The patch of the target that our binder covers is a mixed one. Helices and loops both contribute to it, greasy and aromatic side chains sit close to acidic ones, and a few basic residues lie at one edge. A good partner has to satisfy all of that at once. The protein is a bacterial addiction module antidote protein of the HigA family, the antitoxin half of a toxin-antitoxin pair.

Target sequence: MDNKKRPYRAIPPGEILKEELDTRGWTQGDFAEITGKPLQAINAIIIGKKAITPETAILFSEALGTSPEFWLNLEDSYRNDRR

The binder is a 68-residue minibinder, and it starts like this.

Starting binder: EESFFPFLDEDLEEELLRFAAELETAPDREELEEVLEEIKEHLEDVGDADVRILLRFMIRNVARRLEQ

Every structure and every outcome I describe is a structure prediction model's opinion of the interface; nothing here is a lab measurement.

In the starting model, the binder's front loop places F4 against the target's R6, Y8, R9 and A10, and F7 against the target's F70 and N73. Most of the rest comes from the binder's third helix. D50 hydrogen-bonds to the target's S67, and I53, L54 and F57 supply nonpolar surface. R56, R60 and R64 pair with acids on the target: E20 for R56, E19 and D22 for R60, E19 for R64. Each round changes one or two binder residues, and we compare it with the baseline, meaning the best design so far.

We begin with E2->L + I53->V. In our computational screen, this pair is predicted to strengthen binding. In the front loop, E2 only grazes the target's P7, whereas L2 settles against Y8. A nonpolar side chain probably suits that aromatic neighbor better than a charged one. On the third helix, V53 is smaller than I53 and keeps E20 and F70 but gives up I16, T66 and W71. The pose also shifts, and the backbones of E1 and S3 now hydrogen-bond with R6. We can't divide the credit between the two changes, so both go into the baseline.

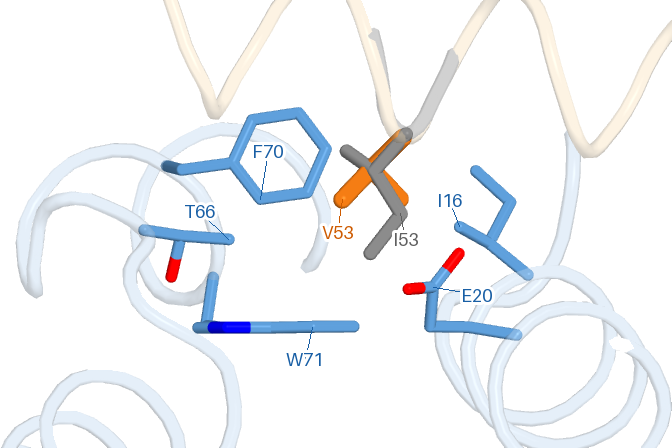
The I53->V change in close-up, with the old side chain in gray, the new one in orange, and the target's I16, E20, T66, F70 and W71 in blue. The close-ups each come from a single predicted structure, whose polar contacts are dashed; the text goes by what most predictions agree on, which may be fewer bonds.

Next, A49->G, at the start of the third helix. This change seems to diminish the predicted affinity. What's odd is that the spot itself hardly changes: alanine or glycine, residue 49 just brushes the target's G65 and T66. The differences show up far away, in the front loop, where the E1 and S3 backbones lose their hydrogen bonds with R6 and S3 leaves K5. F4 does pick up R9. The contacts at 49 don't explain the result, and A49 stays.

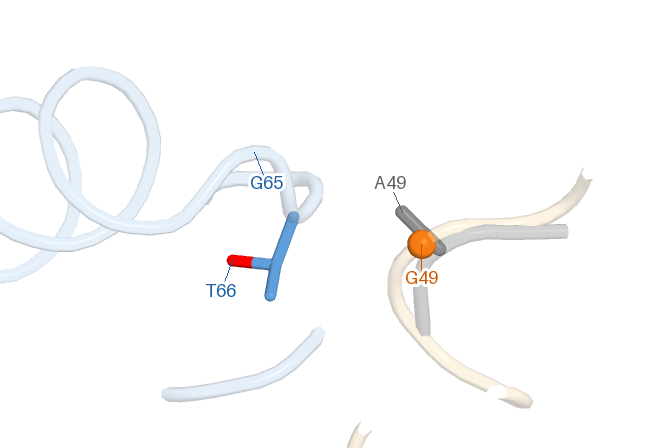
A close-up of A49->G beside the target's G65 and T66.

Now F7->P + E24->M, one change in the front loop and one on the first helix. With this pair, the binder appears in the model to bind the target less tightly. F7 lies against F70, N73 and L74 of the target, and P7 holds on to N73 alone. Proline is smaller and has no aromatic ring, so it likely covers less of that greasy surface. E24 sits near Y8, and M24 finds no lasting partner. The pose moves too, and L2 loses Y8. With two changes at once, the blame stays shared, and the baseline is unchanged.

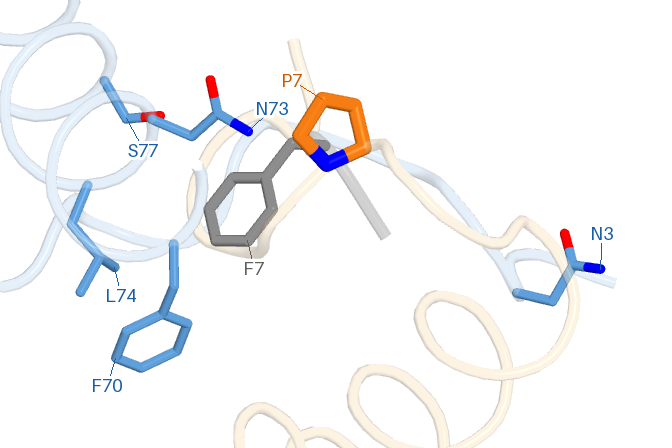
A close-up of F7->P with the target's N3, F70, N73, L74 and S77.

The following round takes E1->K + A49->P. In our computational screen, the pair is predicted to leave binding about unchanged. K1 no longer has the backbone hydrogen bond that E1 makes with R6, while P49 now rests on G65. The whole pose shifts. L12, E13 and L16 on the first helix reach F70, S77 and I11, while L2 and S3 let go of Y8 and K5. Perhaps those gains and losses roughly cancel. Neither change is kept.

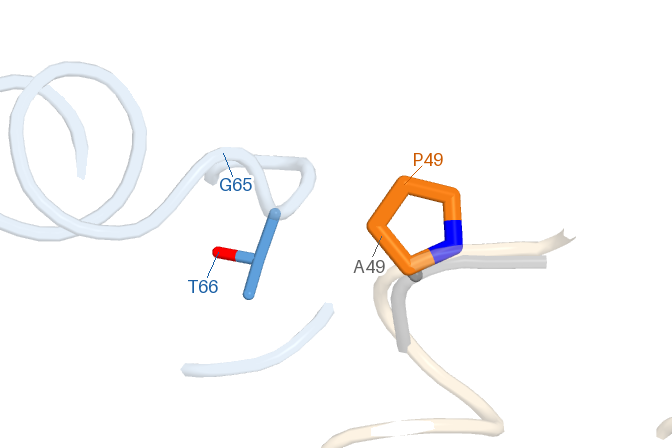
A close-up of A49->P near the target's G65 and T66.

P6->T is a single change in the front loop. It seems to leave the predicted affinity about intact. P6 touches K5, P7 and S77 on the target, and T6 touches nothing for long. That sounds costly, but the pose shifts again, and the first helix gains the same three contacts as in the previous round: L12 with F70, E13 with S77, L16 with I11. The new contacts may make up for the lost ones. P6 stays in the baseline.

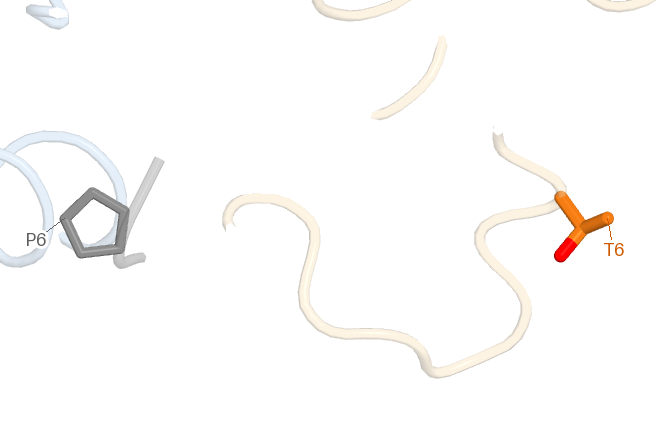
A close-up of P6->T, with the old binder laid onto the new pose and no target residue near enough to be drawn.

Then we have E1->D + R60->E. With these two, the binder appears in the model to bind the target less tightly. R60, on the third helix, forms salt bridges with the target's E19 and D22. E60 brings a negative charge up to E19, so a likely attraction turns into a likely repulsion. In the front loop, D1 loses the backbone hydrogen bond with R6 and merely nears K5, and S3 loses its backbone hydrogen bonds as well. The charge reversal is the easier part to rationalize, but this round doesn't isolate it. Both changes are dropped.

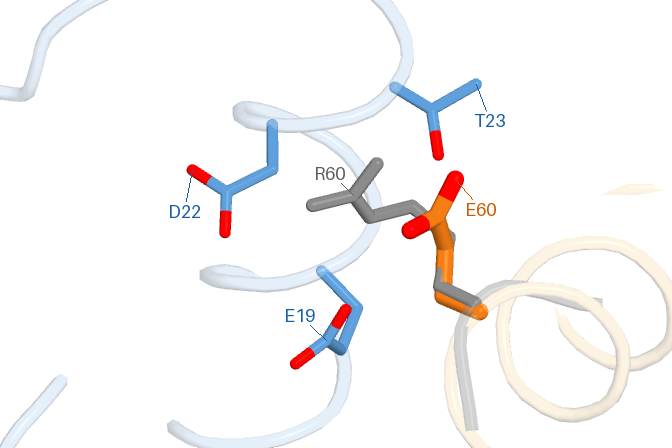
A close-up of R60->E facing the target's E19, D22 and T23.

L54->S comes alone, again on the third helix. In our computational screen, it is predicted to weaken binding. L54 lies against F70, and S54 only skims it. Serine is smaller and more polar, so it probably makes a poorer neighbor for an aromatic ring. D50 gains a contact with T66, but the front loop loses several, including L2 on Y8. L54 remains.

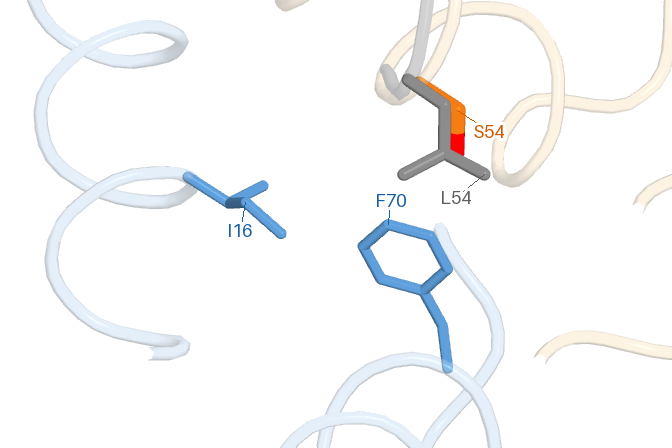
A close-up of L54->S with the target's I16 and F70.

S3->P is another single change, back in the front loop. It seems to enhance the predicted affinity. On paper S3 looks useful: it touches K5, and its backbone hydrogen-bonds with R6 and Y8. P3 gives all that up and sits against I11 instead. Around it, the backbones of L2 and F4 now hydrogen-bond with R9, and E1 moves from R6 to R9. A nonpolar side chain next to isoleucine is a sensible match, and that may be part of the gain. P3 joins the baseline.

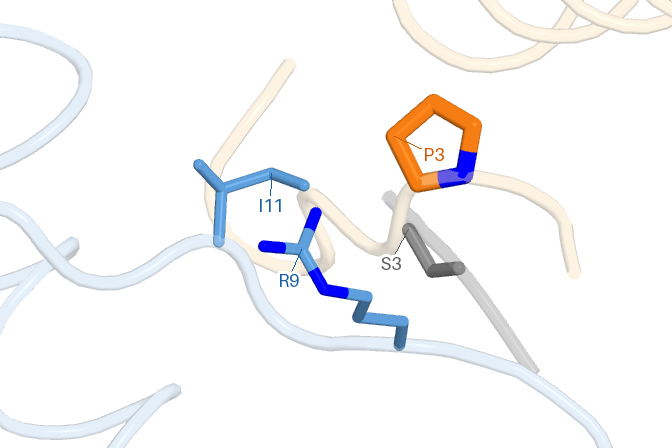
A close-up of S3->P by the target's R9 and I11, with the old binder laid onto the new pose.

The same stretch changes again with L2->P + P3->I. With this pair, the binder appears in the model to bind the target less tightly. Yet the two sites look much as before: P2 keeps the backbone hydrogen bond with R9, and I3 still rests on I11. The visible loss is next door, where F5 comes away from I11. That is a thin explanation, and we can't tell which change matters more. L2 and P3 both stay.

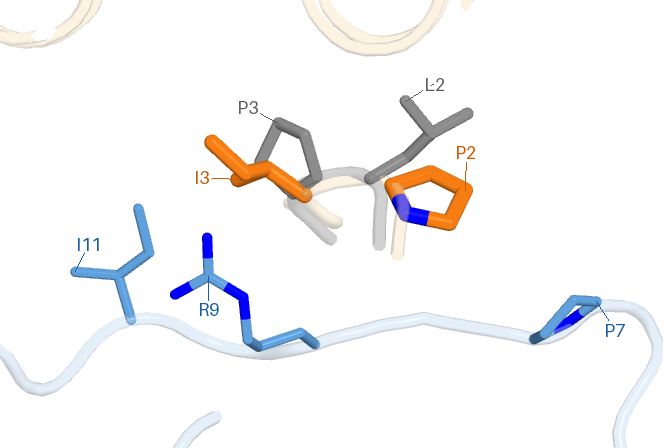
A close-up of L2->P and P3->I with the target's P7, R9 and I11.

Now F7->V + R60->I. In our computational screen, this pair is predicted to weaken binding, and by a large margin. V7 leaves F70, N73 and L74 and ends up against R9 and A10. I60 still touches E19, but having no charge, it can't form the salt bridges that R60 makes with E19 and D22. The pose shifts, and the front loop loses the L2 backbone hydrogen bond with R9 and the F5 contact with I11. Two apparent anchors change together, so we can't weigh them separately. F7 and R60 stay.

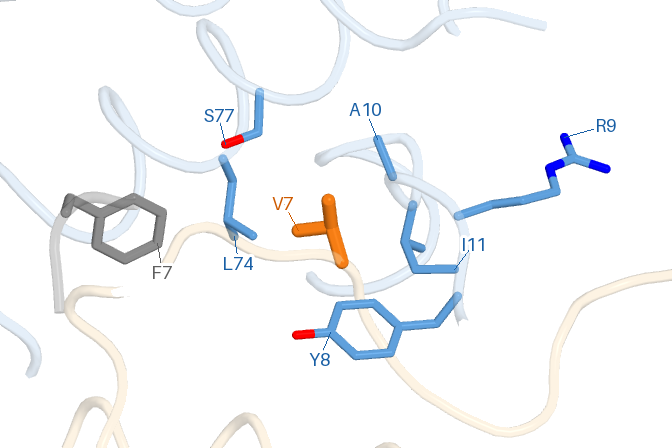
A close-up of F7->V, with the old binder laid onto the new pose and the target's Y8, R9, A10, I11, L74 and S77 shown.

A21->I + P27->R moves us away from the interface, to the first helix and the loop after it. The pair seems to enhance the predicted affinity. Neither position has a lasting contact with the target, before or after. The one new contact is elsewhere: E1 forms a salt bridge with R9. Opposite charges make that pairing reasonable, but the contacts don't show how changes at 21 and 27 would bring it about. Both I21 and R27 enter the baseline, with the credit undivided.

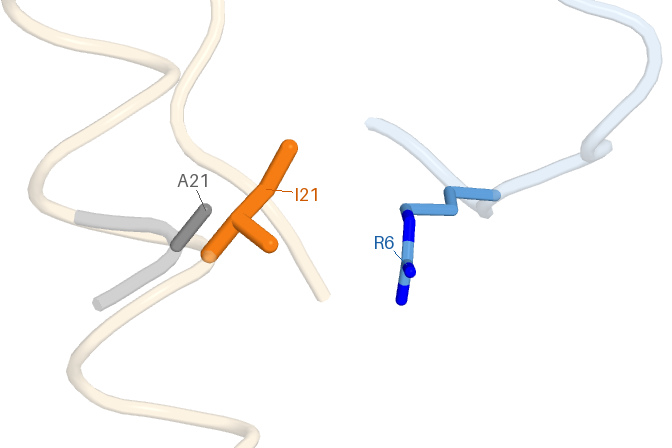
A close-up of A21->I, with the target's R6 drawn.

Next, E24->P + D50->S. With these two, the binder appears in the model to bind the target far less tightly. D50 hydrogen-bonds to S67, including its backbone, and also rests on F70. S50 keeps F70 and loses the hydrogen bonds. Serine is shorter and uncharged, which may be why it can't replace aspartate here. Position 24 touches nothing on the target either way, but a proline there, within the first helix, could still share the blame. The baseline keeps E24 and D50.

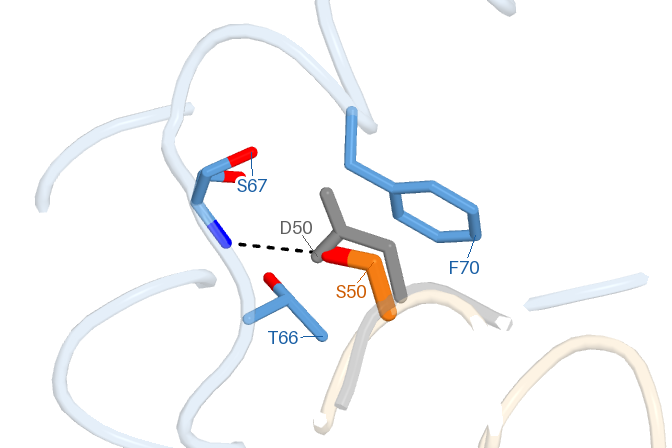
A close-up of D50->S with the target's T66, S67 and F70.

Position 7 returns in F7->Y + I21->M. In our computational screen, the pair is predicted to weaken binding by a wide margin. Y7 remains near F70 and N73, adds E69, and its side chain hydrogen-bonds to the backbone of F70. But it loses L74, and L2 loses Y8 along with its backbone hydrogen bonds to P7 and R9. Tyrosine is aromatic like phenylalanine but more polar, and that may fit this greasy spot less well. M21 has no steady contact, so its share is unknown. Neither change is carried forward.

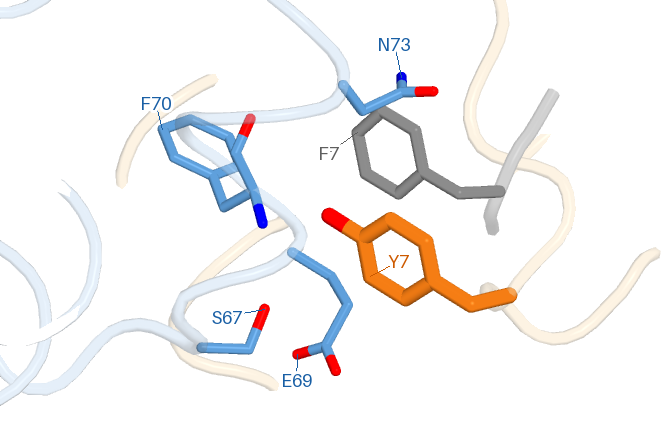
A close-up of F7->Y from the round with I21->M, with the old binder laid onto the new pose and the target's S67, E69, F70 and N73 shown.

Then F7->L + I21->K. This pair seems to diminish the predicted affinity. L7 is greasy, but it sits on A10 rather than on F70, N73 and L74, and its backbone hydrogen-bonds to S77. Leucine is smaller than phenylalanine and lacks the ring, so it may not fill the same space. E1 also loses R9, and F5 loses I11. K21 doesn't reach the target, and its effect can't be separated. F7 and I21 stay.

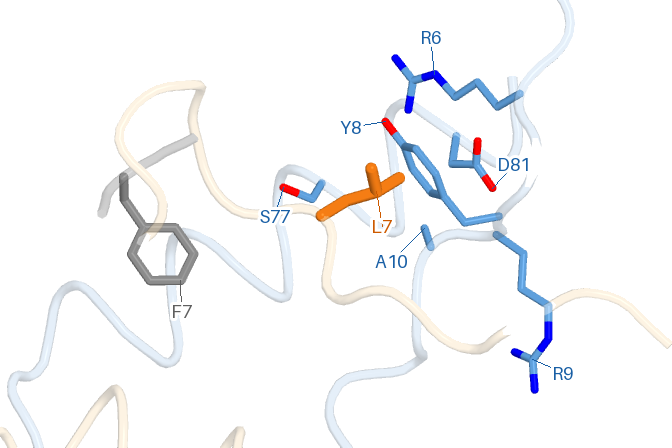
A close-up of F7->L, with the old binder laid onto the new pose and the target's R6, Y8, R9, A10, S77 and D81 shown.

F7->Y appears once more, this time with I21->D. With this pair, the binder appears in the model to bind the target far less tightly. Y7 again hydrogen-bonds through its side chain to the backbone of F70, and it touches E69 and N73 but not L74. The pose shifts: F5 moves onto F70, F4's backbone hydrogen-bonds to N73, and L2 again loses P7, Y8 and R9. As before, the added polarity of tyrosine may be a poor match, though D21 is a second suspect. The baseline holds.

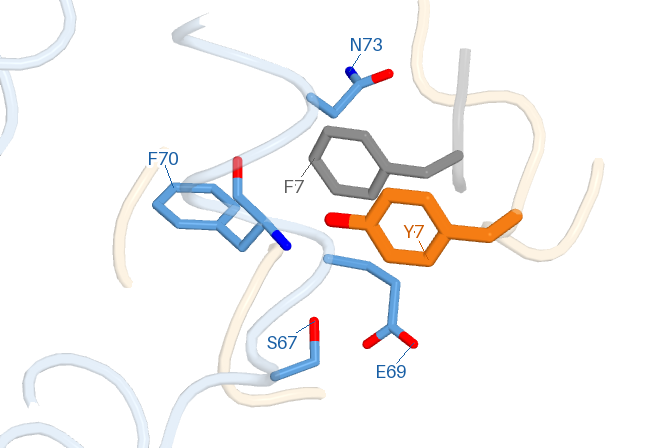
A close-up of F7->Y from the round with I21->D, with the old binder laid onto the new pose and the target's S67, E69, F70 and N73 shown.

Next is E1->S + N61->Q. In our computational screen, the pair is predicted to strengthen binding. S1 still rests on R9 but has no charge, so the salt bridge is gone. Q61, on the third helix, comes within light reach of E19, where N61 has no steady contact. F4 also gains R9, while R60 loses some of its contact with D22 and T23. An extra contact for F4 may help, but the lost salt bridge points the other way, so the contacts leave this one partly open. Both S1 and Q61 join the baseline.

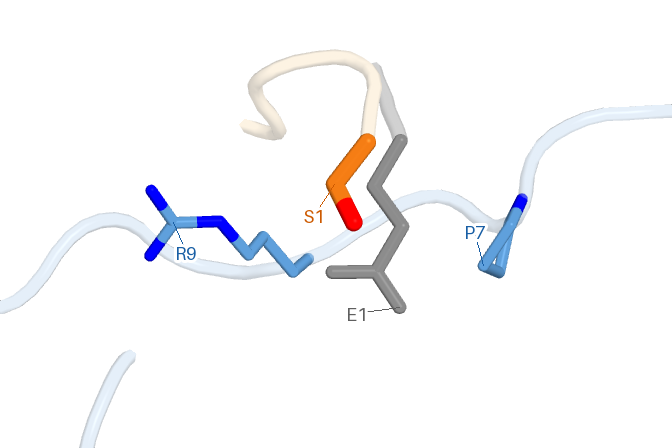
A close-up of E1->S with the target's P7 and R9.

D28->T sits in the loop after the first helix. It seems to leave the predicted affinity about intact. Neither side chain contacts the target, and no other contact changes, which fits a position away from the interface. The baseline keeps D28.

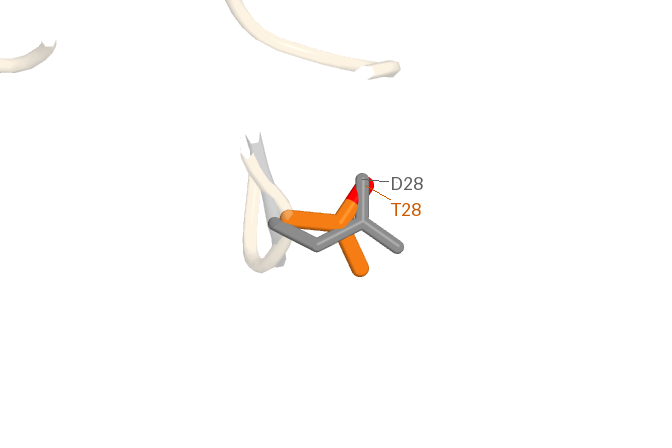
A close-up of D28->T, where no target residue is near enough to be drawn.

That leaves the design with S1 and Q61 as the overall best. Relative to the start, it carries E1->S, E2->L, S3->P, A21->I, P27->R, I53->V and N61->Q. Its binding is predicted to be far stronger than the starting design's, and the model is confident about the interface.

Final binder: SLPFFPFLDEDLEEELLRFAIELETARDREELEEVLEEIKEHLEDVGDADVRVLLRFMIRQVARRLEQ

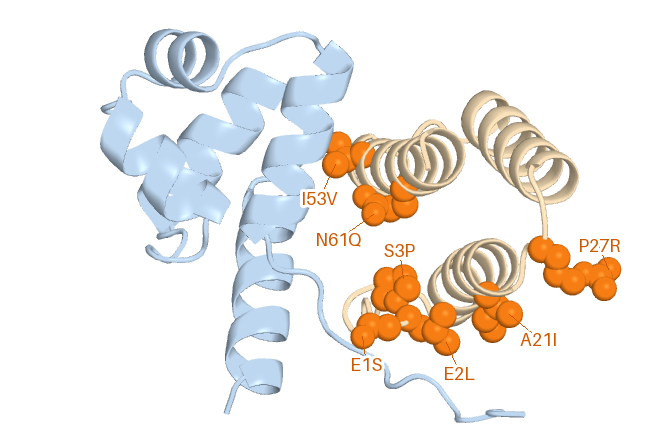
The whole final complex, with the target in pale blue, the binder in pale orange, and the side chains that differ from the start as orange spheres.

So what does this target want from a binder, as far as the predictions go? In the front loop, they favor nonpolar side chains. P3 against I11 is the best-supported case, because S3->P is tested alone. L2 against Y8 looks good too, though it arrives together with V53. At position 7, they favor phenylalanine against F70, N73 and L74. Proline, valine, leucine and tyrosine all come out worse there, so neither greasiness nor an aromatic ring seems to be enough by itself. Still, each of those comes with a second change. Position 6 looks forgiving, and position 1 doesn't seem to need its negative charge.

On the third helix, the predictions favor leucine at 54, where serine alone is worse, and an arginine at 60 facing E19 and D22. Avoid a negative or uncharged side chain there, with the caution that both tests include another change. Keep D50 for its hydrogen bonds to S67, with the same caution. Keep A49 rather than glycine, even though the contacts don't say why. F57, R56 and R64 also hold good contacts in the model, but no round tests them.

Away from the interface, I21 and R27 come as a pair with a predicted benefit we can't explain. Don't dismiss a position just because it never touches the target.